# Editing an antibody Fv against an HTH hxlR-type protein

The target is an HTH hxlR-type domain-containing protein from Secundilactobacillus.

Target sequence: MIVTKRDISVGTRVGLELINNKWYALILTNLTDDFSDFMILRKKIRGISTLNLLLAISKLMTLGLITDDDEYAYRLLPAGVAMQNVLNTLHHWGNQQLKGLNQATMR

Starting Fv, numbered sequentially along each chain: VH: EVQLVESGGGLVQPGGSLRLSCAASGFTDDKIGFHWVRQAPGKGLEWVASIFPYIRRTYYADSVKGRFTISADTSKNTAYLQMNSLRAEDTAVYYCARIMNVGGRDPLAYWGQGTLVTVSS VL: DIQMTQSPSSLSASVGDRVTITCRASQSIYDSLAWYQQKPGKAPKLLIYSASTLQSGVPSRFSGSRSGTDFTLTISSLQPEDFATYYCQQDFAILLTFGQGTKVEIK

Computed backbone of the complex, before any changes:
Amino acid sequence: MIVTKRDISVGTRVGLELINNKWYALILTNLTDDFSDFMILRKKIRGISTLNLLLAISKLMTLGLITDDDEYAYRLLPAGVAMQNVLNTLHHWGNQQLKGLNQATMR
Amino acid sequence: EVQLVESGGGLVQPGGSLRLSCAASGFTDDKIGFHWVRQAPGKGLEWVASIFPYIRRTYYADSVKGRFTISADTSKNTAYLQMNSLRAEDTAVYYCARIMNVGGRDPLAYWGQGTLVTVSS
Amino acid sequence: DIQMTQSPSSLSASVGDRVTITCRASQSIYDSLAWYQQKPGKAPKLLIYSASTLQSGVPSRFSGSRSGTDFTLTISSLQPEDFATYYCQQDFAILLTFGQGTKVEIK
């Protein structure tokens, strides 16, 4: 790989923009490949309004990450599962860093 | 300067049809939807239908599914309610309403003055 | 389907009285509740959203509170212009629902 660029790749930038939206990240981490009802999902994502959940769901569906059953339920598509795995990796990495910080500050 | 103006109400026979309009002006947020809420004479408020034109989604109360169709023309900032197979229990004042997006909740802050639909033989 | 049970259905009060109206949700809706005032022949007017946030231009004698699935609208000192019908409404679900209304009449 030639590392001559001063910026991250376009693919990496798109991924970062997607997961930096907390509503998108929360939706993706709270869905599975089984349909989950709108109200169940909204309960899991405290603080989101009905409009903002609908807007975020619409964006994620347009991106091909989730789909609906036309009856207010949603599930991950294969691309959504892949992005959820990216988010899970970030979660585990972040928790490992926090444990290191706590151990360092206990002195 | 925010304004909602409903029109299209009137007297109709059971089984007939009407088309209501809600013309919006002065709104700067194009991502909020239109909502129809009706009130039968002497009765409470009943949500009827919602459209979110930006995301092309429509939602209906069970009492009107299959009979009513909500639509919008975003170029005119206008929503419509096509009411078919009207019944006596559809007699009501029909209000158009829109939310104020306050970052975490969707209160219906903007209302028109309503248009009366009377379904009677 | 989220049912909103409002009580009382009507009440009589005098100018200066403290008035309390309650609304109970059939399930948790968090603070996704609004209160409206409606006078005869007029459209509803938003008073309170997010259970307790006063809408701009609404007098401070109006207040809202929440305890679990029970919500309360309070008018601390009833004024002549407050004789109206009051409605609660949940905006948690896509399918919006209103309480049955409470008519406040002059004694």
């Amino acid at each position: 790989m030639i590392v001559t660029k001063r910026d991250i790749s376009v693919g990496t930038r798109v991924g970062l923009e997607l997961i930096n939206n907390k509503w998108y990240a929360l939706i993706l981490t709270n869905l599975t490949d089984d349909f989950s009802d709108f109200m169940i999902l909204r309960k899991k994502i405290r603080g989101i309004s009905t409009l903002n959940l609908l807007l975020a769901i619409s964006k994620l569906m347009t991106l091909g990450l989730i789909t609906d059953d036309d009856e207010y339920a949603y599930r991950l598509l294969p691309a959504g599962v892949a992005m959820q795995n990216v988010l899970n990796t970030l979660h585990h990495w972040g928790n490992q860093q926090l444990k290191g910080l706590n151990q360092a500050t206990m002195r | 300067e925010v304004q909602l103006v409903e029109s299209g109400g009137g007297l109709v026979q059971p089984g007939g049809s009407l088309r209501l309009s809600c013309a919006a002006s002065g709104f700067t947020d194009d991502k909020i939807g239109f909502h129809w809420v009706r009130q039968a004479p002497g009765k409470g408020l009943e949500w009827v239908a919602s459209i979110f034109p930006y995301i092309r989604r429509t939602y209906y109360a069970d009492s009107v599914k299959g009979r009513f169709t909500i639509s919008a023309d975003t170029s005119k900032n206008t929503a419509y309610l096509q009411m078919n197979s009207l019944r006596a229990e559809d007699t009501a004042v029909y209000y158009c309403a829109r939310i104020m997006n306050v970052g975490g909740r969707d209160p219906l802050a903007y209302w028109g003055q309503g248009t009366l639909v009377t379904v009677s033989s | 389907d989220i049912q909103m049970t409002q009580s009382p259905s009507s009440l009589s009060a005098s100018v200066g009285d403290r008035v309390t109206i309650t609304c109970r949700a059939s399930q948790s809706i968090y603070d996704s509740l609004a209160w409206y005032q409606q006078k005869p022949g007029k459209a509803p007017k938003l008073l309170i959203y997010s259970a307790s946030t006063l809408q701009s231009g609404v007098p401070s004698r109006f207040s809202g509170s929440r305890s679990g699935t029970d919500f309360t609208l309070t008018i601390s000192s009833l004024q002549p212009e407050d004789f109206a019908t009051y409605y609660c409404q949940q905006d948690f679900a896509i399918l919006l629902t209103f309480g049955q209304g409470t008519k406040v009449e002059i004694k």

All structures and outcomes here are computed, with each edit's effect inferred from a predicted interface and never measured.

## Trial 1

For this binder, phenylalanine in place of heavy Tyr54 and serine in place of heavy Arg57 are together predicted to hinder binding. In CDR-H2, the new ring rests against target Leu55 as tyrosine did, but the short, neutral serine loses arginine's salt bridge to target Asp68. That lost charge pair is a plausible cause, though the edits are not separated. The starting design stays.

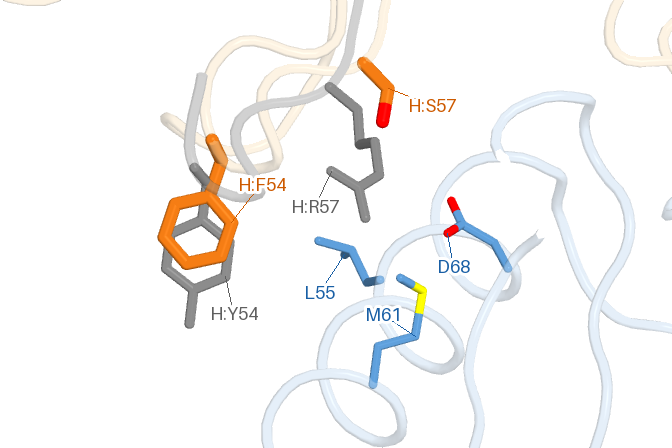
Phenylalanine and serine in place of heavy Tyr54 and Arg57 near target Leu55, Met61 and Asp68, with old side chains gray, new ones orange and target residues blue. Dashes in these pictures mark polar contacts in a single prediction; the text counts only contacts that most of the models share.

## Trial 2

With threonine in place of heavy Ile99, predicted affinity is higher than for the starting design. This CDR-H3 position gives up its contact with target Leu51, which heavy Ile32 now touches, while heavy Asn101 gains hydrogen bonds to target Ser49 and Asn52. The smaller side chain may let its neighbours settle better, although those bonds also appeared in trial 1. This becomes the best design so far.

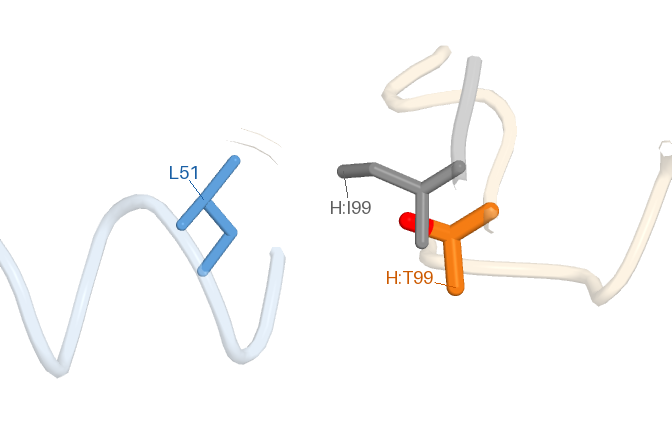
Threonine in place of heavy Ile99, with target Leu51.

## Trial 3

With leucine, valine and arginine in place of light Tyr30, Ala93 and Ile94, respectively, predicted affinity drops sharply. The original residues touched target Arg46, Met39, and the rings of Phe38 and Tyr72, in that order. The variant cannot be placed reliably, so its contacts are unknown. Putting a charge on that aromatic patch could be costly, but any of the edits may contribute. None is kept.

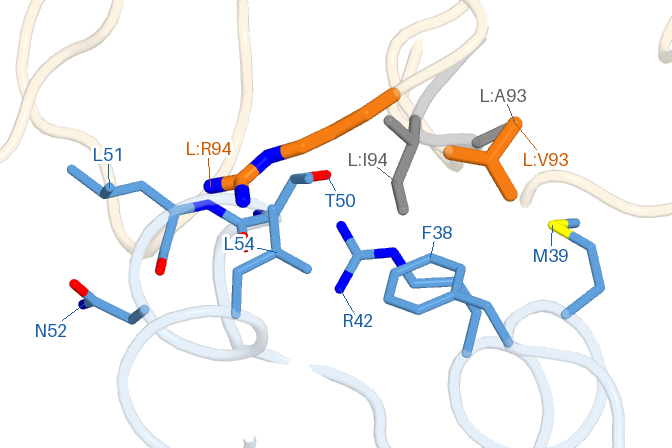
Arginine and valine in place of light Ile94 and Ala93, laid onto the earlier pose near target Phe38, Met39 and Leu54.

## Trial 4

Methionine in place of light Phe92 is predicted to hinder binding severely. The CDR-L3 phenylalanine lay against target Met39, Arg42 and Lys43, with its backbone hydrogen-bonded to Arg42. The variant adopts a different pose in which methionine only grazes Lys43. In this setting, the rigid ring may help hold the binder in position. Phenylalanine stays.

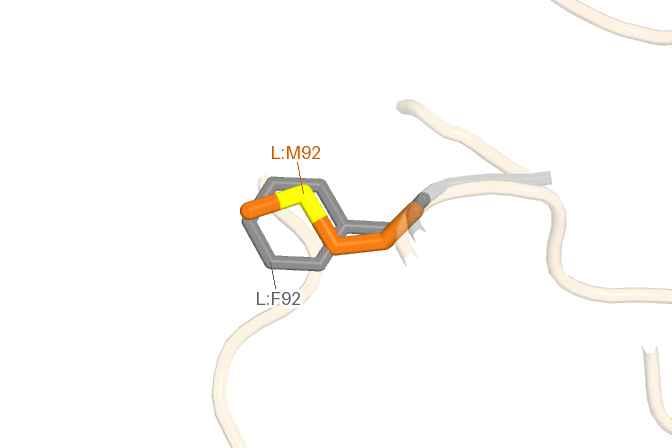
Methionine in place of light Phe92, with the old binder laid onto the new pose and no target residue close enough to draw.

## Trial 5

A variant with tryptophan in place of heavy Phe52, valine in place of heavy Ile55 and methionine in place of light Phe92 has higher predicted affinity than the best design so far. The larger tryptophan keeps target Leu51 and Leu54 and also reaches Thr50. Valine preserves isoleucine's contacts with target Leu54, Leu55 and Ser58.

This time methionine retains phenylalanine's contacts, including the backbone bond to target Arg42. Its effect seems to depend on context, with the CDR-H2 edits perhaps steadying the pose. All three carry forward.

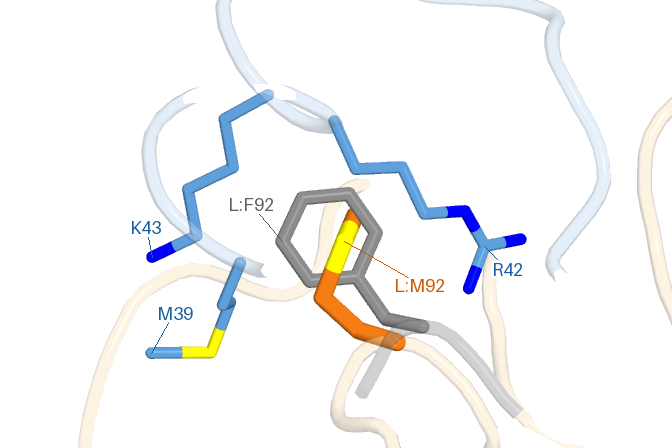
Methionine in place of light Phe92, beside target Met39, Arg42 and Lys43.

## Trial 6

With isoleucine in place of heavy Tyr59 and lysine in place of heavy Arg105, predicted affinity goes up. Isoleucine keeps the contact with target Tyr72, which now also meets heavy Arg57 and hydrogen-bonds to the backbone of heavy Thr58. Arg105 sat near the like-charged target Arg42, whereas lysine only brushes Arg42 and Ser49. A closer CDR-H2 fit or reduced repulsion could explain the gain. Both edits are kept.

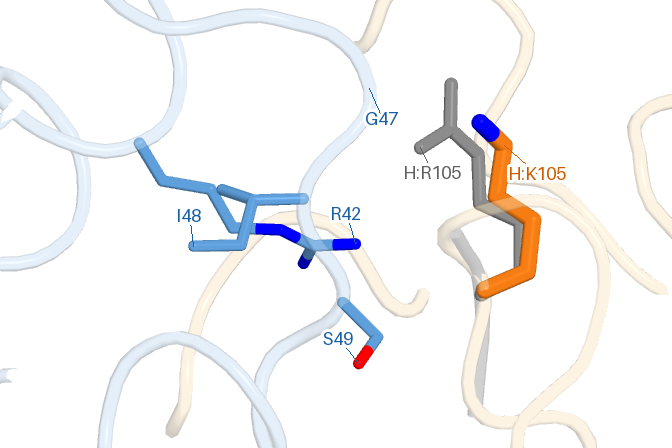
Lysine in place of heavy Arg105, near target Arg42, Gly47, Ile48 and Ser49.

## Trial 7

For this binder, serine in place of heavy Tyr54 is predicted to be binding-neutral. Tyrosine leaned on target Leu55, which serine scarcely reaches. The ring therefore seems to add little, perhaps because heavy Val55 also covers that leucine. The best design so far is unchanged.

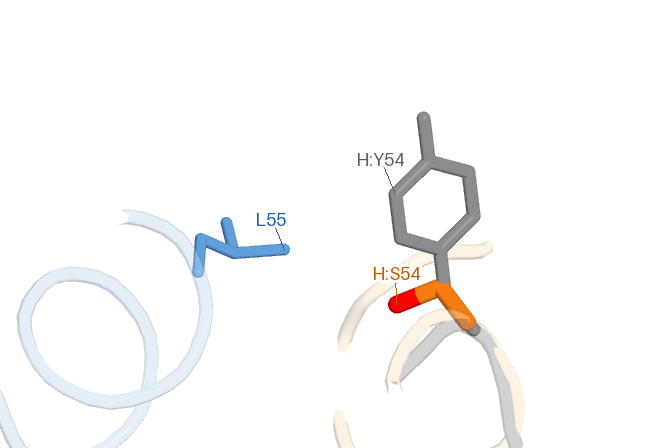
Serine in place of heavy Tyr54, beside target Leu55.

## Trial 8

A variant with leucine in place of heavy Ile59, phenylalanine in place of heavy Asp106 and glutamate in place of light Ser28 has far lower predicted affinity. No dependable pose emerges. Ile59 touched target Tyr72, and the backbone of Ser28 bonded to target Lys43. Asp106 hydrogen-bonded to the backbone of target Thr50 and Leu51, which a phenylalanine side chain cannot do. That makes it the leading suspect, though it is not tested alone. The edits are dropped.

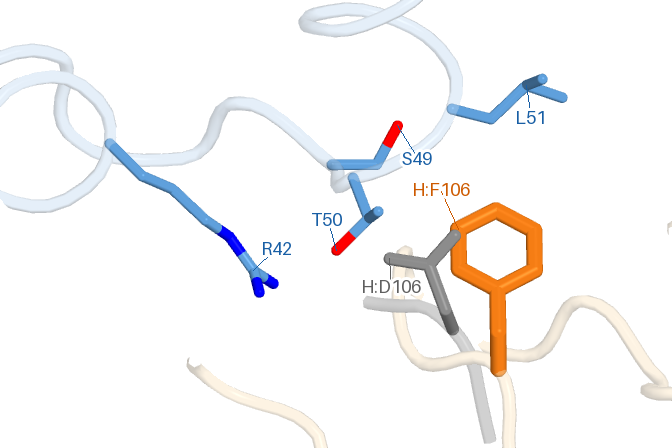
Phenylalanine in place of heavy Asp106, near target Arg42, Ser49, Thr50 and Leu51.

## Trial 9

With alanine in place of heavy Asp29 and tyrosine in place of light Gln27, predicted affinity goes down. Asp29 only skimmed target Leu51, while Gln27 in CDR-L1 hydrogen-bonded to target Lys43. Neither replacement holds a lasting contact, and heavy Asn101 also loses its bond to target Asn52. The missing polar contacts may account for the decline. Neither edit is kept.

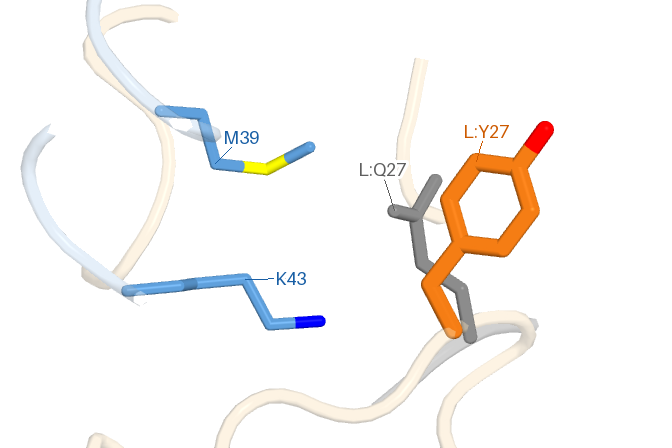
Tyrosine in place of light Gln27, near target Met39 and Lys43.

## Trial 10

Threonine in place of heavy Val55 is predicted to hinder binding. Valine nestled against target Leu54, Leu55 and Ser58, but threonine keeps only Leu55. The two are nearly the same shape, so the likely problem is trading a methyl for a hydroxyl on a largely hydrophobic helix face. Valine stays.

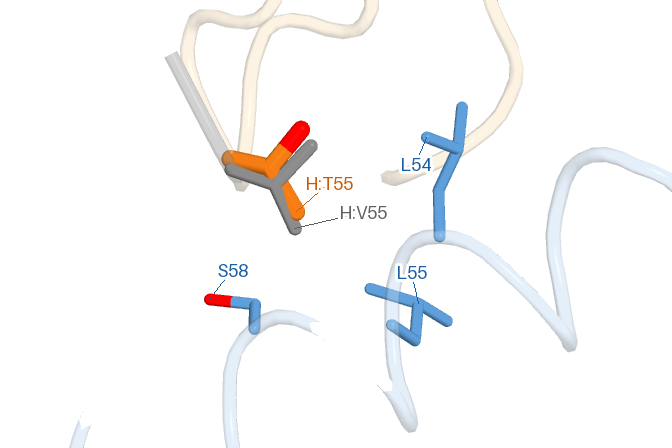
Threonine in place of heavy Val55, beside target Leu54, Leu55 and Ser58.

## Trial 11

With serine in place of both heavy Tyr54 and light Ala93, predicted affinity is similar to that of the best design so far. Heavy position 54 again loosens its hold on target Leu55. Ala93 only grazed target Met39 and Arg42, and serine still grazes Met39. Both positions appear peripheral enough to accept a small polar residue. Neither edit is adopted.

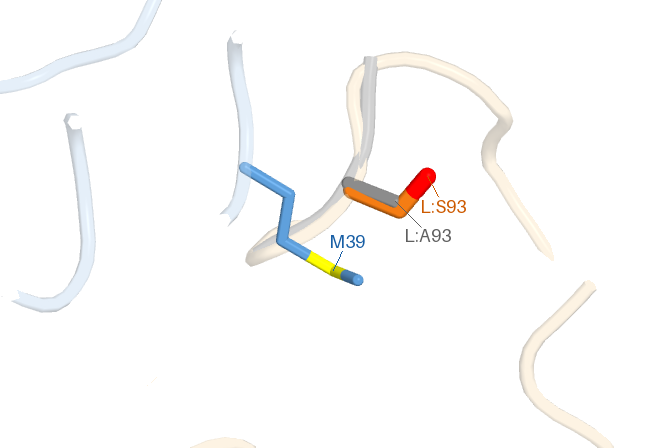
Serine in place of light Ala93, near target Met39.

## Trial 12

With aspartate in place of heavy Trp52, isoleucine in place of heavy Asn101 and arginine in place of light Ile94, predicted affinity falls steeply. The variant has no trustworthy pose. Trp52 covered target Leu54, and Ile94 lay against target Phe38, Thr50, Leu54 and Tyr72, so charges now replace hydrophobic contacts. Isoleucine also cannot reproduce Asn101's side-chain hydrogen bonding near target Ser49 and Asn52. Any of these could matter, and all are discarded.

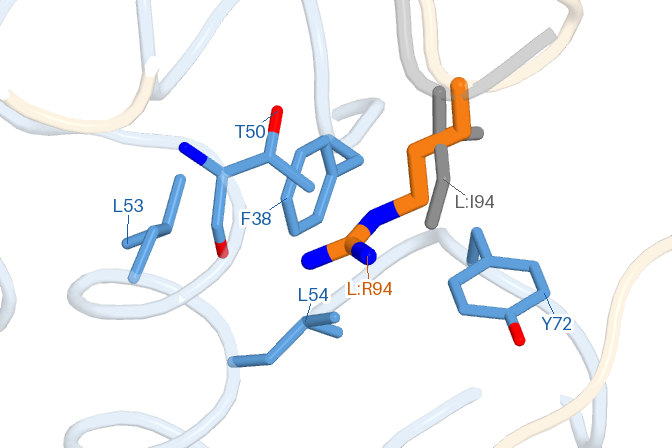
Arginine in place of light Ile94, laid onto the earlier pose near target Phe38, Thr50, Leu54 and Tyr72.

## Trial 13

Tyrosine in place of heavy Lys105 and tryptophan in place of light Met92 are together predicted to hinder binding. Tyrosine stays marginal, just brushing target Ser49. Tryptophan keeps target Arg42 and Lys43 but loses Met39, as does light Ile2, and light Gln27 and Ser28 lose their bonds to Lys43. The bulky ring may nudge the light chain away, though its effect is not isolated. Neither edit carries forward.

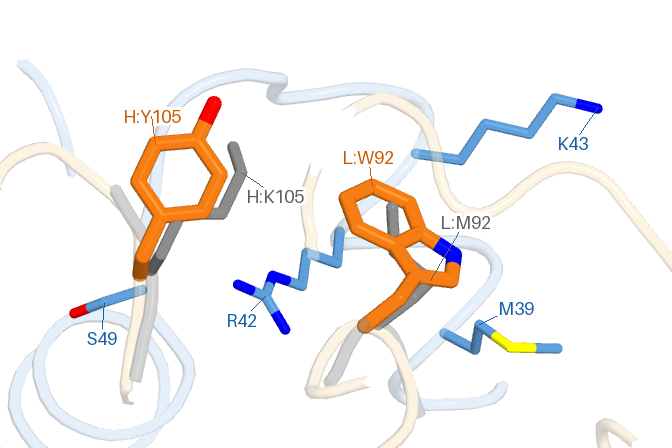
Tryptophan in place of light Met92 and tyrosine in place of heavy Lys105, near target Met39, Arg42, Lys43 and Ser49.

## Trial 14

A variant with leucine in place of heavy Ile32 and aspartate in place of heavy Asn101 has lower predicted affinity. Leucine loses the CDR-H1 contact with target Leu51. Aspartate only skims target Ser49 and Leu51, without asparagine's bonds to Ser49 and Asn52. An amide can both donate and accept hydrogen bonds, which may suit this spot better than a carboxylate, though either edit could be responsible. Both are dropped.

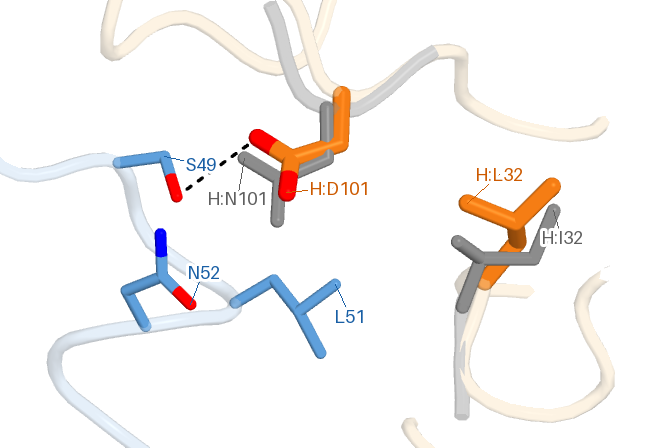
Aspartate and leucine in place of heavy Asn101 and Ile32, near target Ser49, Leu51 and Asn52.

## Trial 15

With arginine in place of heavy Lys105, predicted affinity holds steady. The positive charge moves close to target Arg42 again, while heavy Gly104 gains a backbone bond to target Ser49. Since undoing this half of trial 6 makes little difference, Ile59 probably supplied most of that gain. Lysine stays.

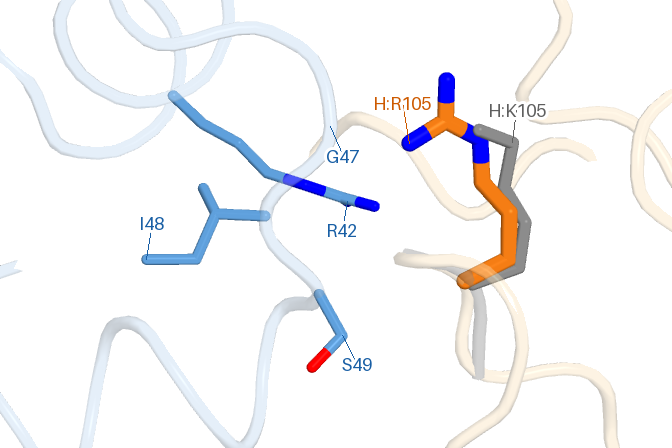
Arginine in place of heavy Lys105, near target Arg42, Gly47, Ile48 and Ser49.

## Trial 16

Tyrosine in place of heavy Ile59 and phenylalanine in place of heavy Asn101 are together predicted to hinder binding greatly. Tyrosine still touches target Tyr72, but the contacts that heavy Arg57 and Thr58 gained there in trial 6 vanish. Phenylalanine rests against target Ser49, giving up the bonds to Ser49 and Asn52 and the contact with Leu51. Both changes plausibly contribute, and neither is kept.

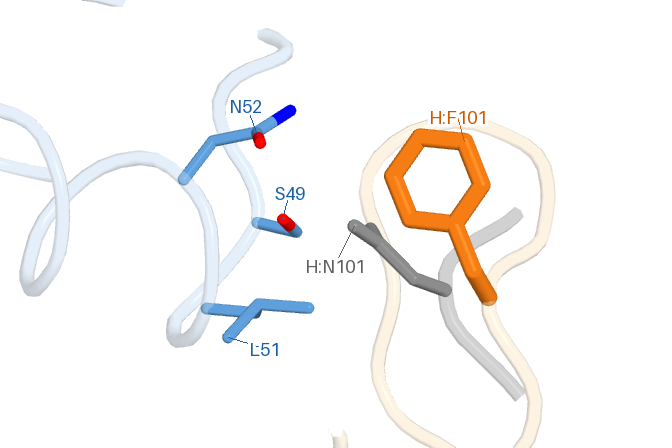
Phenylalanine in place of heavy Asn101, near target Ser49, Leu51 and Asn52.

## Trial 17

With glutamate in place of heavy Arg57, predicted affinity is far lower, and the binder cannot be placed with confidence. Arginine formed a salt bridge with target Asp68, bonded to the backbone of Glu71 and lay against Tyr72. Glutamate would bring a negative charge to this acidic patch, probably turning attraction into repulsion. Arginine stays.

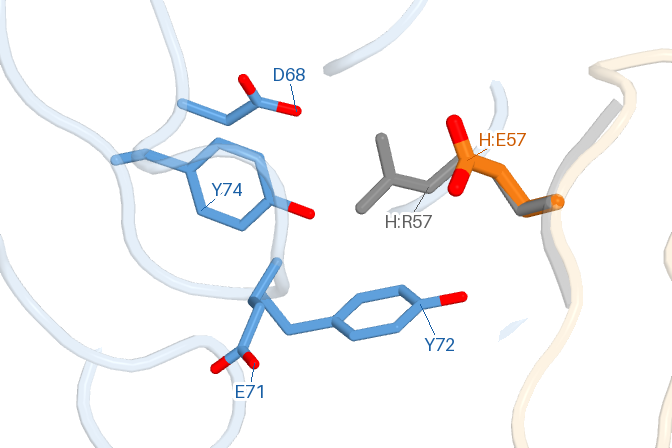
Glutamate in place of heavy Arg57, laid onto the earlier pose near target Asp68, Glu71, Tyr72 and Tyr74.

## The best design

The overall best comes from trial 6, carrying heavy Trp52, Val55, Ile59, Thr99 and Lys105, plus light Met92. Its modelled interface is confident, and it is predicted to bind far better than the starting design.

Final sequence: VH: EVQLVESGGGLVQPGGSLRLSCAASGFTDDKIGFHWVRQAPGKGLEWVASIWPYVRRTIYADSVKGRFTISADTSKNTAYLQMNSLRAEDTAVYYCARTMNVGGKDPLAYWGQGTLVTVSS VL: DIQMTQSPSSLSASVGDRVTITCRASQSIYDSLAWYQQKPGKAPKLLIYSASTLQSGVPSRFSGSRSGTDFTLTISSLQPEDFATYYCQQDMAILLTFGQGTKVEIK

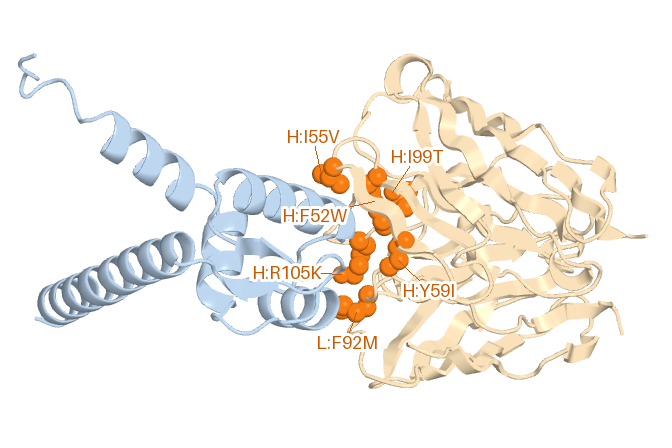
The whole final complex, with the target pale blue, the binder pale orange and side chains that differ from the start as orange spheres.

## What this target wants

The predictions favor a positive charge at heavy 57, facing target Asp68, and hydrophobic cover for target Leu54, Leu55 and Tyr72. That cover comes from an aromatic at heavy 52, valine or isoleucine at heavy 55, and isoleucine at heavy 59. Light Ile94 extends it to target Phe38.

Around target Ser49 to Asn52, they favor hydrogen-bonding side chains at heavy Asn101 and Asp106, with threonine preferred over isoleucine at heavy 99. Near target Met39, Arg42 and Lys43, they favor light Gln27 and a moderately sized hydrophobe at light 92, where methionine holds up only alongside the CDR-H2 edits. Heavy 54 and light 93 tolerate serine, and heavy 105 takes lysine or arginine.

The clearest things to avoid are an acid at heavy 57 and a hydroxyl at heavy 55. Charges at heavy 52 or light 94, tryptophan at light 92, and hydrophobes at heavy 101 or 106 also look unfavorable, though each was tried only alongside other edits.